# Substitutions in a minibinder against Limosilactobacillus 6-phospho-beta-glucosidase

The binder covers a mostly helical, largely hydrophobic surface on 6-phospho-beta-glucosidase from Limosilactobacillus. The target sequence shown may be just one domain of the protein.

Target: MTDETNSLPRSMDWWQKKFIDIATGCSDALLKDAKKFPTYGEATQYIRKVNGMAKGIVDNSYSSAGMKFNDIVCDLTLHRLYEEWRKLPIVRGESDGD

Starting binder, 84 residues: SLTPEEEGKLILDIMKDIIAVGEKMKKAGIGPPFTDASLDKIYGGFAEISERYSKNEKLSPELRKTFAEEAEKHKKTIAERAAQ

Predicted complex (target, then binder):
């Protein structure tokens, strides 16, 4: 059952969904690397540093689609890391969450 | 909205741009999204997209051939990376 009978919205949805799937796979790798750091702050700093370094190498020849893809991966990864962190239990007296 | 032919050309441009940035980042030693694992996901996904569009009867024969060539190119890249 392919998307052969659907009009423009189905065709655009399919390839856009595939691009999202690819970005999610890249985010899996980035998240795994970020979680090697001992604290939430250090992990988020790493994610932002990677994206910032990528922008440095594309200085005068900015690539709109390529850089937007990187932004999506990094934003998704930050969101996923935050969701994991916010679910951690509150620990009285010694918690890292204020 | 875009015609099928315009959509196909847009997809090709987006894929090429993503790869170009990724290879620059890898050459510079910058990590994700362009670690080895991320590049395998990118090439694998783009091979899948390219193969699907190579069979899309709404596209010109020329554009379908281009997608077929891109699909084979990405599959070859995946194989080469696996072999080191």
């Amino acid at each position: 059952m392919t998307d052969e009978t659907n009009s423009l919205p189905r065709s655009m949805d399919w390839w856009q969904k595939k691009f999202i799937d690819i970005a999610t796979g890249c985010s899996d790798a980035l998240l795994k690397d970020a979680k090697k750091f001992p604290t939430y702050g250090e992990a988020t700093q790493y994610i932002r540093k990677v994206n910032g370094m990528a922008k440095g190498i594309v200085d005068n020849s900015y690539s709109s689609a390529g850089m937007k893809f990187n932004d999506i991966v990094c934003d998704l990864t930050l969101h996923r890391l935050y969701e994991e962190w916010r679910k951690l239990p509150i620990v009285r007296g010694e918690s890292d969450g204020d | 909205s875009l015609t099928p032919e315009e959509e196909g050309k847009l997809i090709l441009d987006i894929m090429k741009d993503i790869i170009a940035v990724g290879e620059k980042m890898k050459k510079a030693g910058i990590g994700p999204p362009f670690t080895d694992a991320s590049l395998d996901k990118i090439y694998g996904g783009f091979a899948e997209i390219s193969e699907r569009y190579s069979k899309n009867e709404k596209l010109s024969p020329e554009l379908r051939k281009t997608f077929a060539e891109e699909a084979e190119k990405h599959k070859k890249t995946i194989a080469e990376r696996a072999a080191q």

At one end of the site, the target presents aromatic W14, W15 and F19 beside K18. The surface continues across I22, C26 and F69 toward L30, M53 and I57, with little A65 and G66 along one side. The binder meets it with its first two helices and the loop between them.

The structures are computed, and every effect comes from comparing them, with nothing measured. Each mutant is built on and compared with the template, meaning the best design so far. Substitutions are always in the binder.

## I11L/I42L

I11L/I42L is predicted to destabilize the complex. On helix 1, position 11 shifts from target W15 to F19. On helix 2, position 42 keeps target I22 but trades C26 for F69. Leucine is as large and greasy as isoleucine but branches differently, so shape may matter, though the contacts offer no clear culprit.

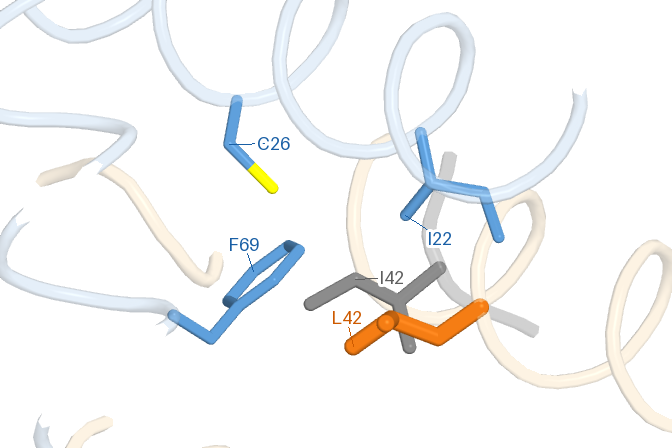
I42L near target I22, C26 and F69, with the old side chain in gray, the new one in orange and target residues in blue. Here and below, any dashes link polar atoms that lie close in one sampled model; the description keeps to bonds found in a majority of the models.

## E7V/D17Y/M25N

In silico, E7V/D17Y/M25N underperforms badly. In the template, binder E7 hydrogen-bonds to target W15, D17 bonds to the backbone of target A65 and G66, and M25 lies against target A54 and I57. The mutant cannot be placed reliably, so its contacts are unknown. Disturbing sites all along helix 1 at once may be too much.

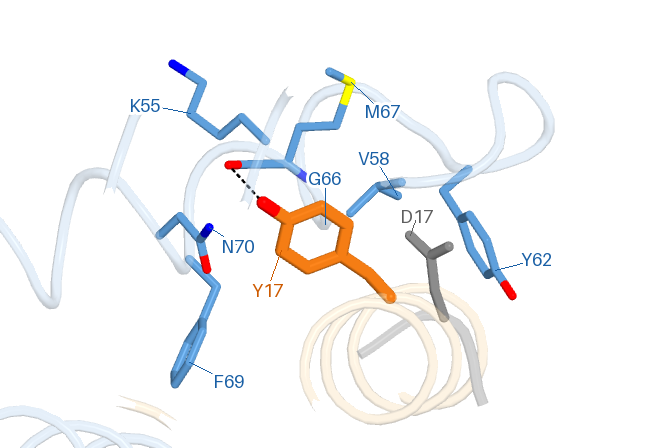
D17Y with target V58, Y62, G66, M67 and N70.

## M25V/G45P/E48W

M25V/G45P/E48W is predicted to destabilize the complex strongly. The shorter V25 still touches target A54 but misses I57. W48 lies against target W14 and K18, at the cost of the salt bridge to K18. P45 touches target K18 and I22, but proline lacks the backbone NH that a helix needs and could distort helix 2. Any of these could contribute.

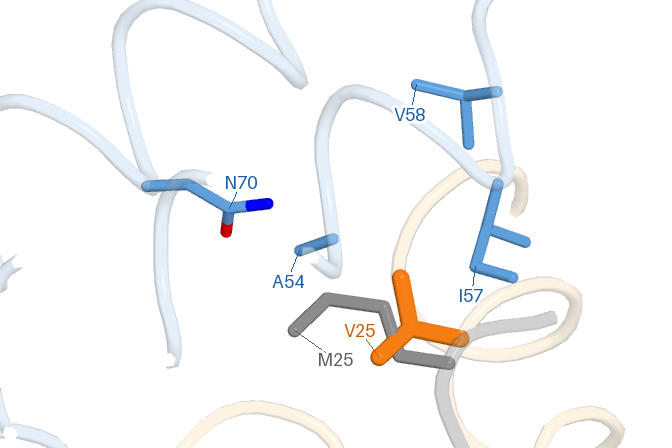
M25V with target A54, I57, V58 and N70.

## S1Y/D17Y/I18V

The S1Y/D17Y/I18V mutant underperforms in silico. Position 1 stays off the target. Y17 gives up aspartate's backbone hydrogen bonds to spread over target V58, Y62, G66 and M67 and bond to N70. V18 keeps target F69 but loses F19. The tyrosine's broader footprint apparently does not make up for what is lost.

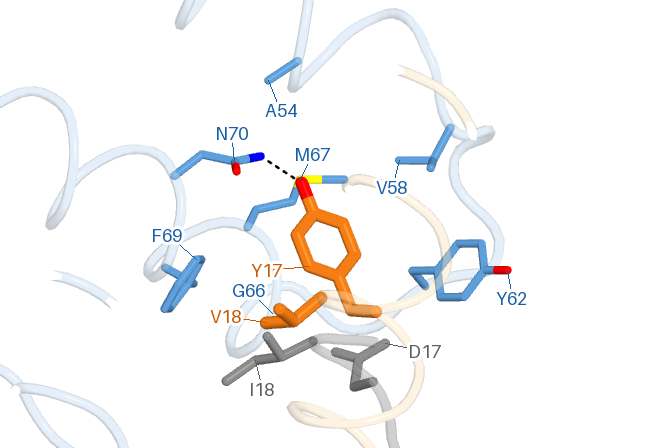
D17Y and I18V with target V58, Y62, G66, F69 and N70.

## E7W/A28M/G45M

For E7W/A28M/G45M, the prediction is a less stable complex. W7 rests on target M12 and W15 without glutamate's hydrogen bond, and M28 touches target I57 as alanine did. Where G45 only grazed target I22, methionine reaches both I22 and D21. Crowding, or a greasy group beside an aspartate, might hurt, but the contacts leave the cause open.

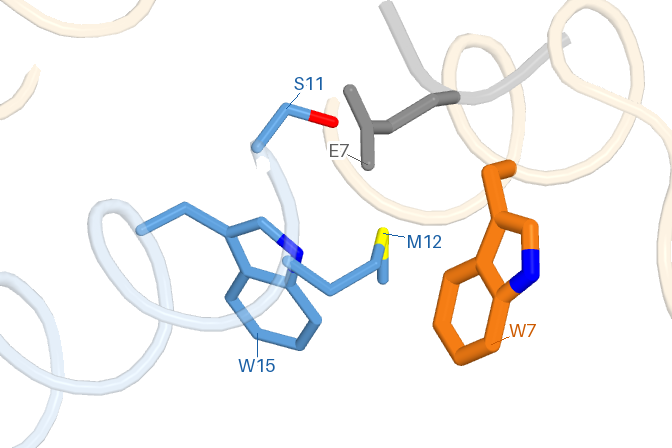
E7W with target S11, M12 and W15.

## D17T/I30V/R52Y

D17T/I30V/R52Y underperforms the template in silico. T17 touches target Y62 and G66 but makes neither of aspartate's backbone bonds. In the loop, V30 holds target M53 and lets go of I57, while Y52 simply takes over arginine's contact with target W14. The losses at 17 and 30 are the likelier causes.

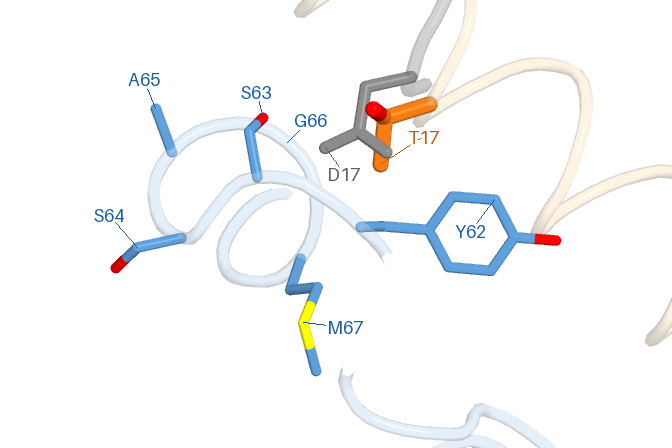
D17T with target Y62, A65 and G66.

## I42V/F46L

I42V/F46L leaves predicted stability about unchanged. Both smaller side chains stay on target I22, with position 42 losing C26 and position 46 losing F19. Binder I11 picks up target F19, which may compensate. This part of helix 2 seems to tolerate some variation in hydrophobic size.

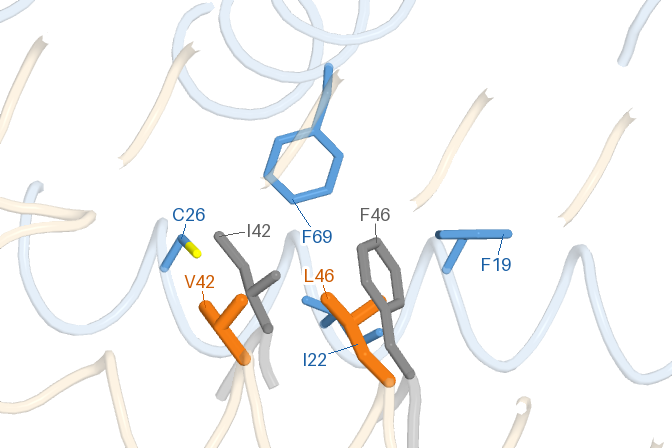
I42V and F46L with target F19, I22, C26 and F69.

## I18M/K41Q

Together, I18M and K41Q are predicted to destabilize the complex. M18 touches target F19 and F69 just as isoleucine does, and Q41 stays on target G25. The contacts therefore do not explain the drop. A more flexible side chain at 18 or the missing charge at 41 are possibilities.

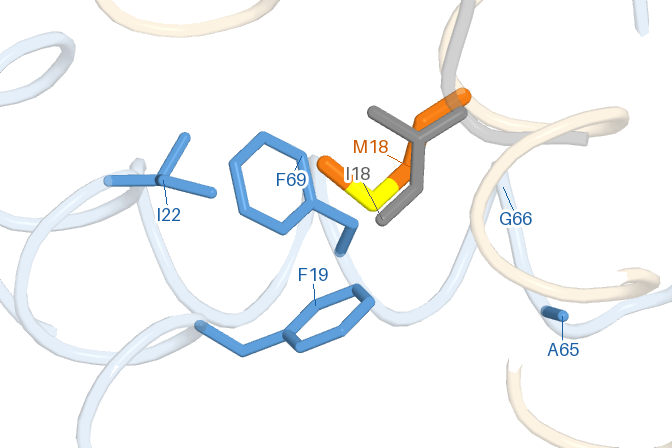
I18M with target F19, I22 and F69.

## I42M/G45A

I42M/G45A is predicted to stabilize the complex and becomes the template. M42 keeps target I22 and leaves C26, which binder F34 now touches. A45 turns glycine's glancing contact with target I22 into real packing. Elsewhere, binder K24 gains packing and a backbone hydrogen bond at target I57, while E7 loses its bond to target W15 and K41 leaves target G25.

Alanine favors a helix more than glycine does, and its methyl plausibly fills a small gap without the bulk of methionine or the backbone strain of proline. Still, its effect cannot be separated from that of M42.

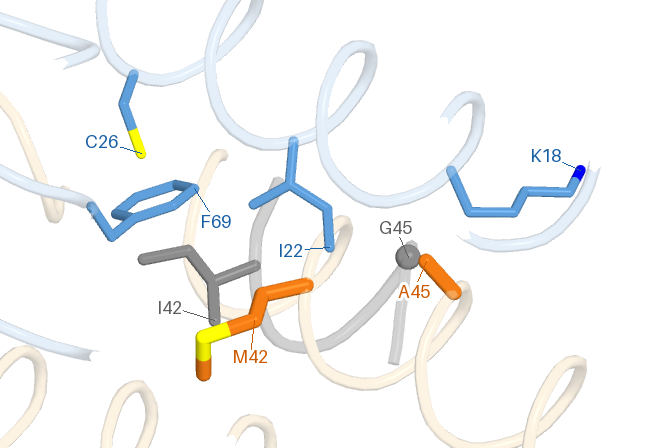
I42M and G45A with target K18, I22, C26 and F69.

## V21T/I49F/A83K

Against the new template, V21T/I49F/A83K underperforms by a wide margin in silico. The more polar T21 keeps target G66 but loses V58. I49 nestles among target W14, W15, K18 and F19, whereas F49 no longer reaches F19. Binder K24 also comes off target I57. Position 83, on helix 3, makes no lasting contact either way.

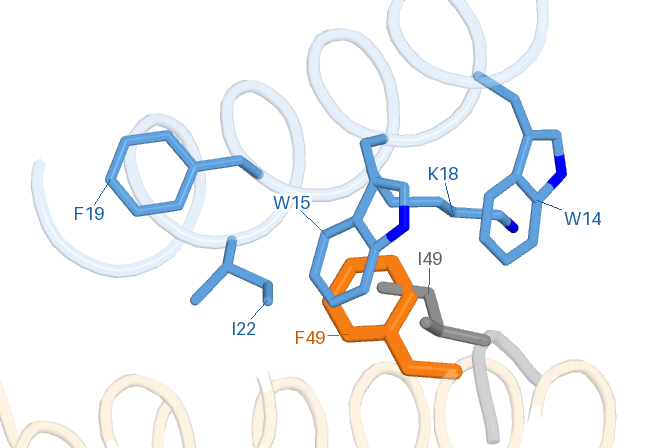
I49F with target W14, W15, K18 and F19.

## A20S/I49F

A20S/I49F is predicted to destabilize the complex severely. S20 adds a contact with target Y62, but F49 keeps only target W14 and W15, losing K18 and F19. Its neighbors shift too: binder F46 moves from target F19 to W15, and Y53 leaves target W14. The rigid ring may not fit the space that isoleucine fills.

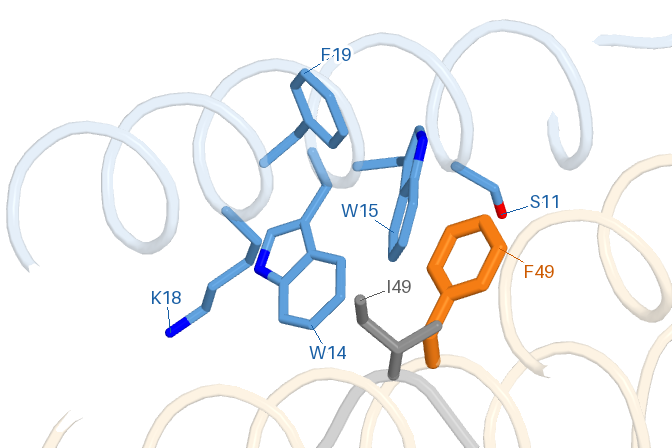
I49F with target W14, W15, K18 and F19.

## A20S/V21T

A20S/V21T performs on a par with the template in silico. Neither alanine nor serine at 20 holds a contact here, and T21, shaped much like valine, keeps target V58 and G66. Binder K24 leaves target I57 at no evident cost. Since these substitutions are tolerated together, I49F is the likely cause of the previous two drops.

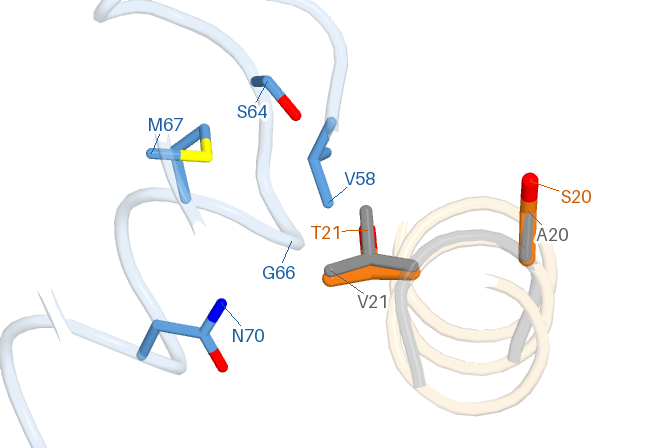
V21T and A20S with target V58, G66 and M67.

## S38T/I49F

With S38T/I49F, the complex is predicted to be far less stable. T38 touches target C26 as serine did. F49 again loses target K18 and F19, and binder Y53 again leaves target W14. A new salt bridge from binder K41 to target D21 does not rescue it. Every I49F mutant loses the contact between position 49 and target F19, which supports a poor fit.

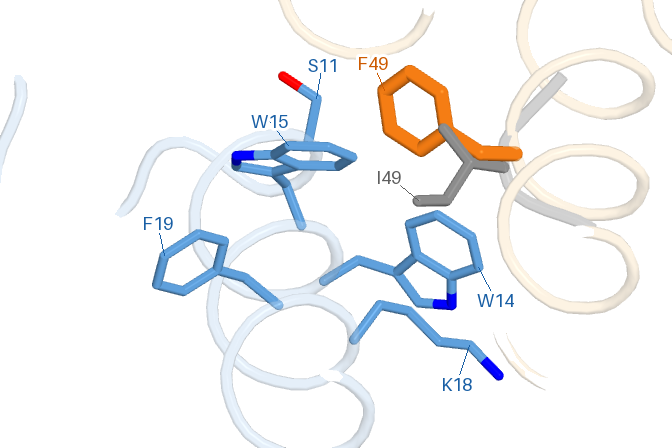
I49F with target S11, W14, W15, K18 and F19.

## I14V/M25E/A28M

I14V/M25E/A28M underperforms heavily in silico. V14 retains target F19 and A65, and M28 makes fuller contact with target I57 than alanine does. E25 keeps target A54 and hydrogen-bonds to N70, but loses I57. Putting a carboxylate on this hydrophobic patch probably costs more in shed water than the bond returns, although that substitution is not isolated.

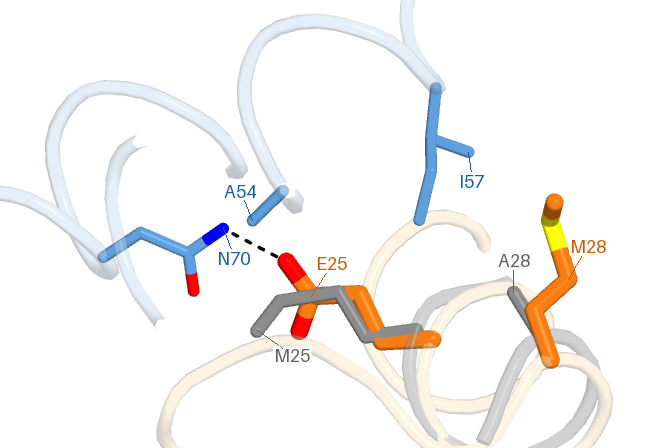
M25E and A28M with target A54, I57 and N70.

## V21F/P32S/P33Q

V21F/P32S/P33Q is predicted to be roughly neutral. F21 extends valine's contacts to target M67 and N70. At the start of helix 2, S32 replaces proline's packing on target A29, L30 and D33 with hydrogen bonds to D33 and the A29 backbone. Q33 leaves target V50 for C26, L30 and V73 and bonds to N70. These regions seem accommodating, though gains and losses may be cancelling.

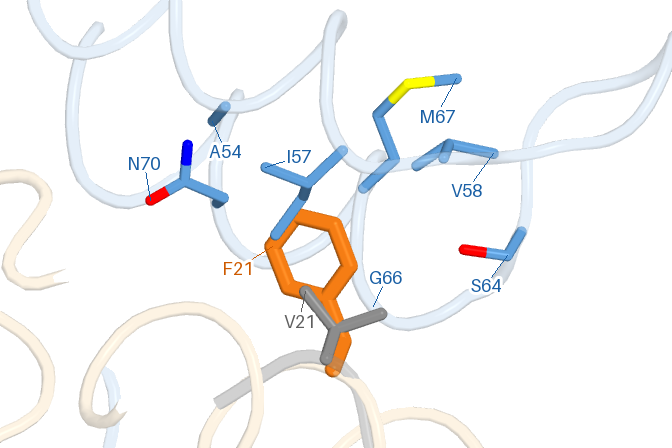
V21F with target V58, G66, M67 and N70.

## D17E/I18M/P32S

The combination D17E/I18M/P32S is predicted to destabilize the complex. In this template D17 only rests on target A65, while the longer E17 bonds to S63 and the backbone of A65 and G66. M18 adds target I22 to F19 and F69. S32 touches target L30 and bonds to D33, but loses A29.

Binder M25 slips off target I57, but otherwise the contacts hardly suggest a drop. I18M is a suspect, since its earlier mutant also falls short.

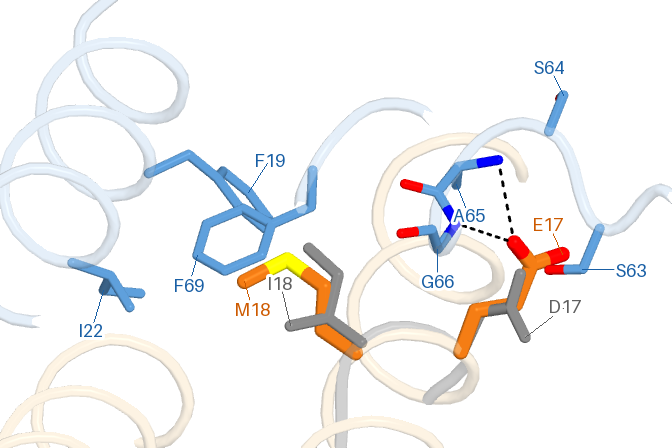
D17E and I18M with target F19, I22, S63, A65, G66 and F69.

## P33K/F34Y/I78M

P33K/F34Y/I78M outperforms in silico and is carried forward as the template. F34 touches target C26 and F69, whereas Y34 lies across C26, A29, L30, V50 and V73, with a backbone hydrogen bond to target D33. Binder M42 takes over target F69. K33 gives up proline's contact with target V50 and sits near the like-charged target K36. Position 78 stays away from the target.

The tyrosine's broad hydrophobic seat is the most plausible gain, though removing the proline may be what lets it settle there.

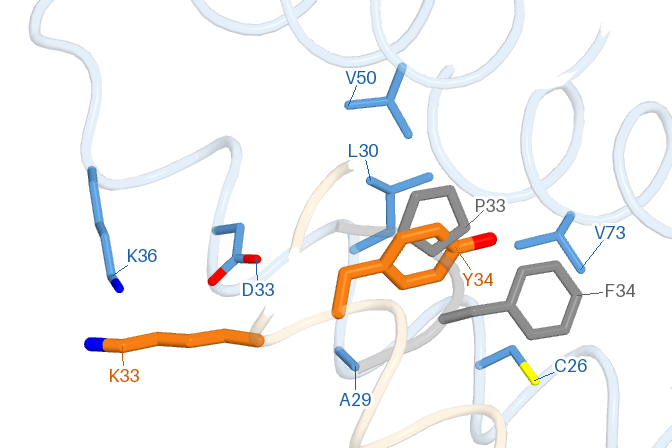
F34Y and P33K, with the old binder laid onto the new pose, near target C26, A29, L30, D33, K36, V50 and V73.

## I14T/I19L/K41Y

I14T/I19L/K41Y makes little difference to predicted stability, so the template stays. T14 preserves isoleucine's contacts with target F19 and A65, perhaps because it is also beta-branched. Position 19 does not engage the target, and Y41 keeps target G25 while losing I22.

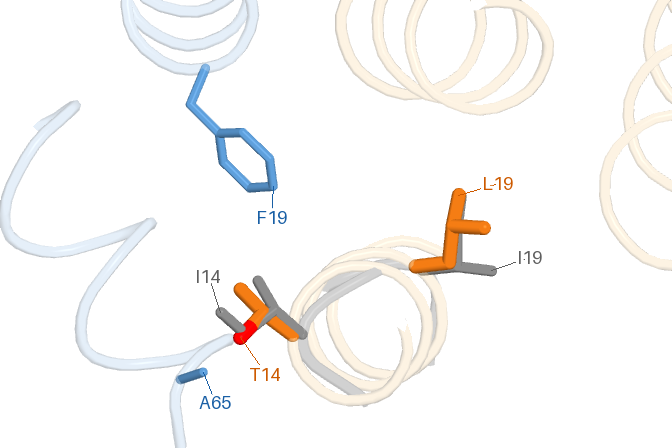
I14T and I19L with target F19 and A65.

## What this target wants from a binder

The best design carries P33K/F34Y/I42M/G45A/I78M. It far outperforms the starting binder in silico, and its interface is modelled with confidence.

Final binder: SLTPEEEGKLILDIMKDIIAVGEKMKKAGIGPKYTDASLDKMYGAFAEISERYSKNEKLSPELRKTFAEEAEKHKKTMAERAAQ

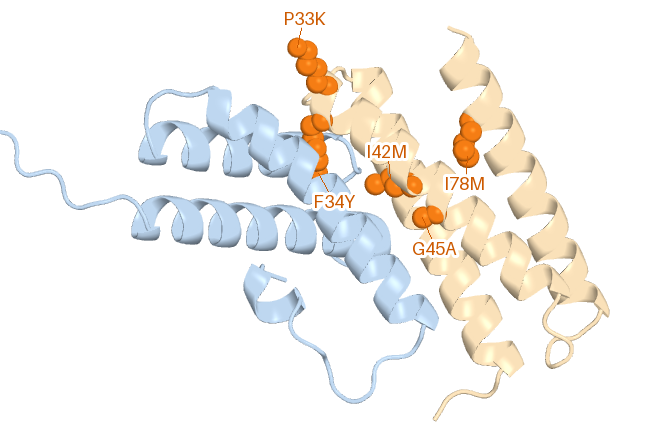
The whole final complex, with the target in pale blue, the binder in pale orange and side chains that differ from the start as orange spheres.

The predictions favor continuous hydrophobic packing, with side chains shaped to fit. The clearest preference is at binder position 49, where isoleucine suits the space among target W14, K18 and F19. Binder R52 and Y53 flank target W14, and E48 pairs with target K18. In the middle of the site, the favored design has isoleucine at 18 against target F19 and F69, methionine at 42 on F69, and small A45 beside hydrophobic F46 on target I22.

At the far end, the models favor tyrosine at 34 across the patch around target C26, L30 and V50, with M25 and I30 long enough to reach target I57. Aspartate at 17 is worth keeping, as every mutant replacing it underperforms, though always alongside other substitutions. Binder positions 14, 20 and 21 appear more forgiving.

The predictions argue against phenylalanine at 49 and, less directly, against short or charged residues at 25, proline or bulk at 45, and methionine or valine at 18. Added contacts and hydrogen bonds alone are a poor guide, since several mutants gain them and still underperform in silico.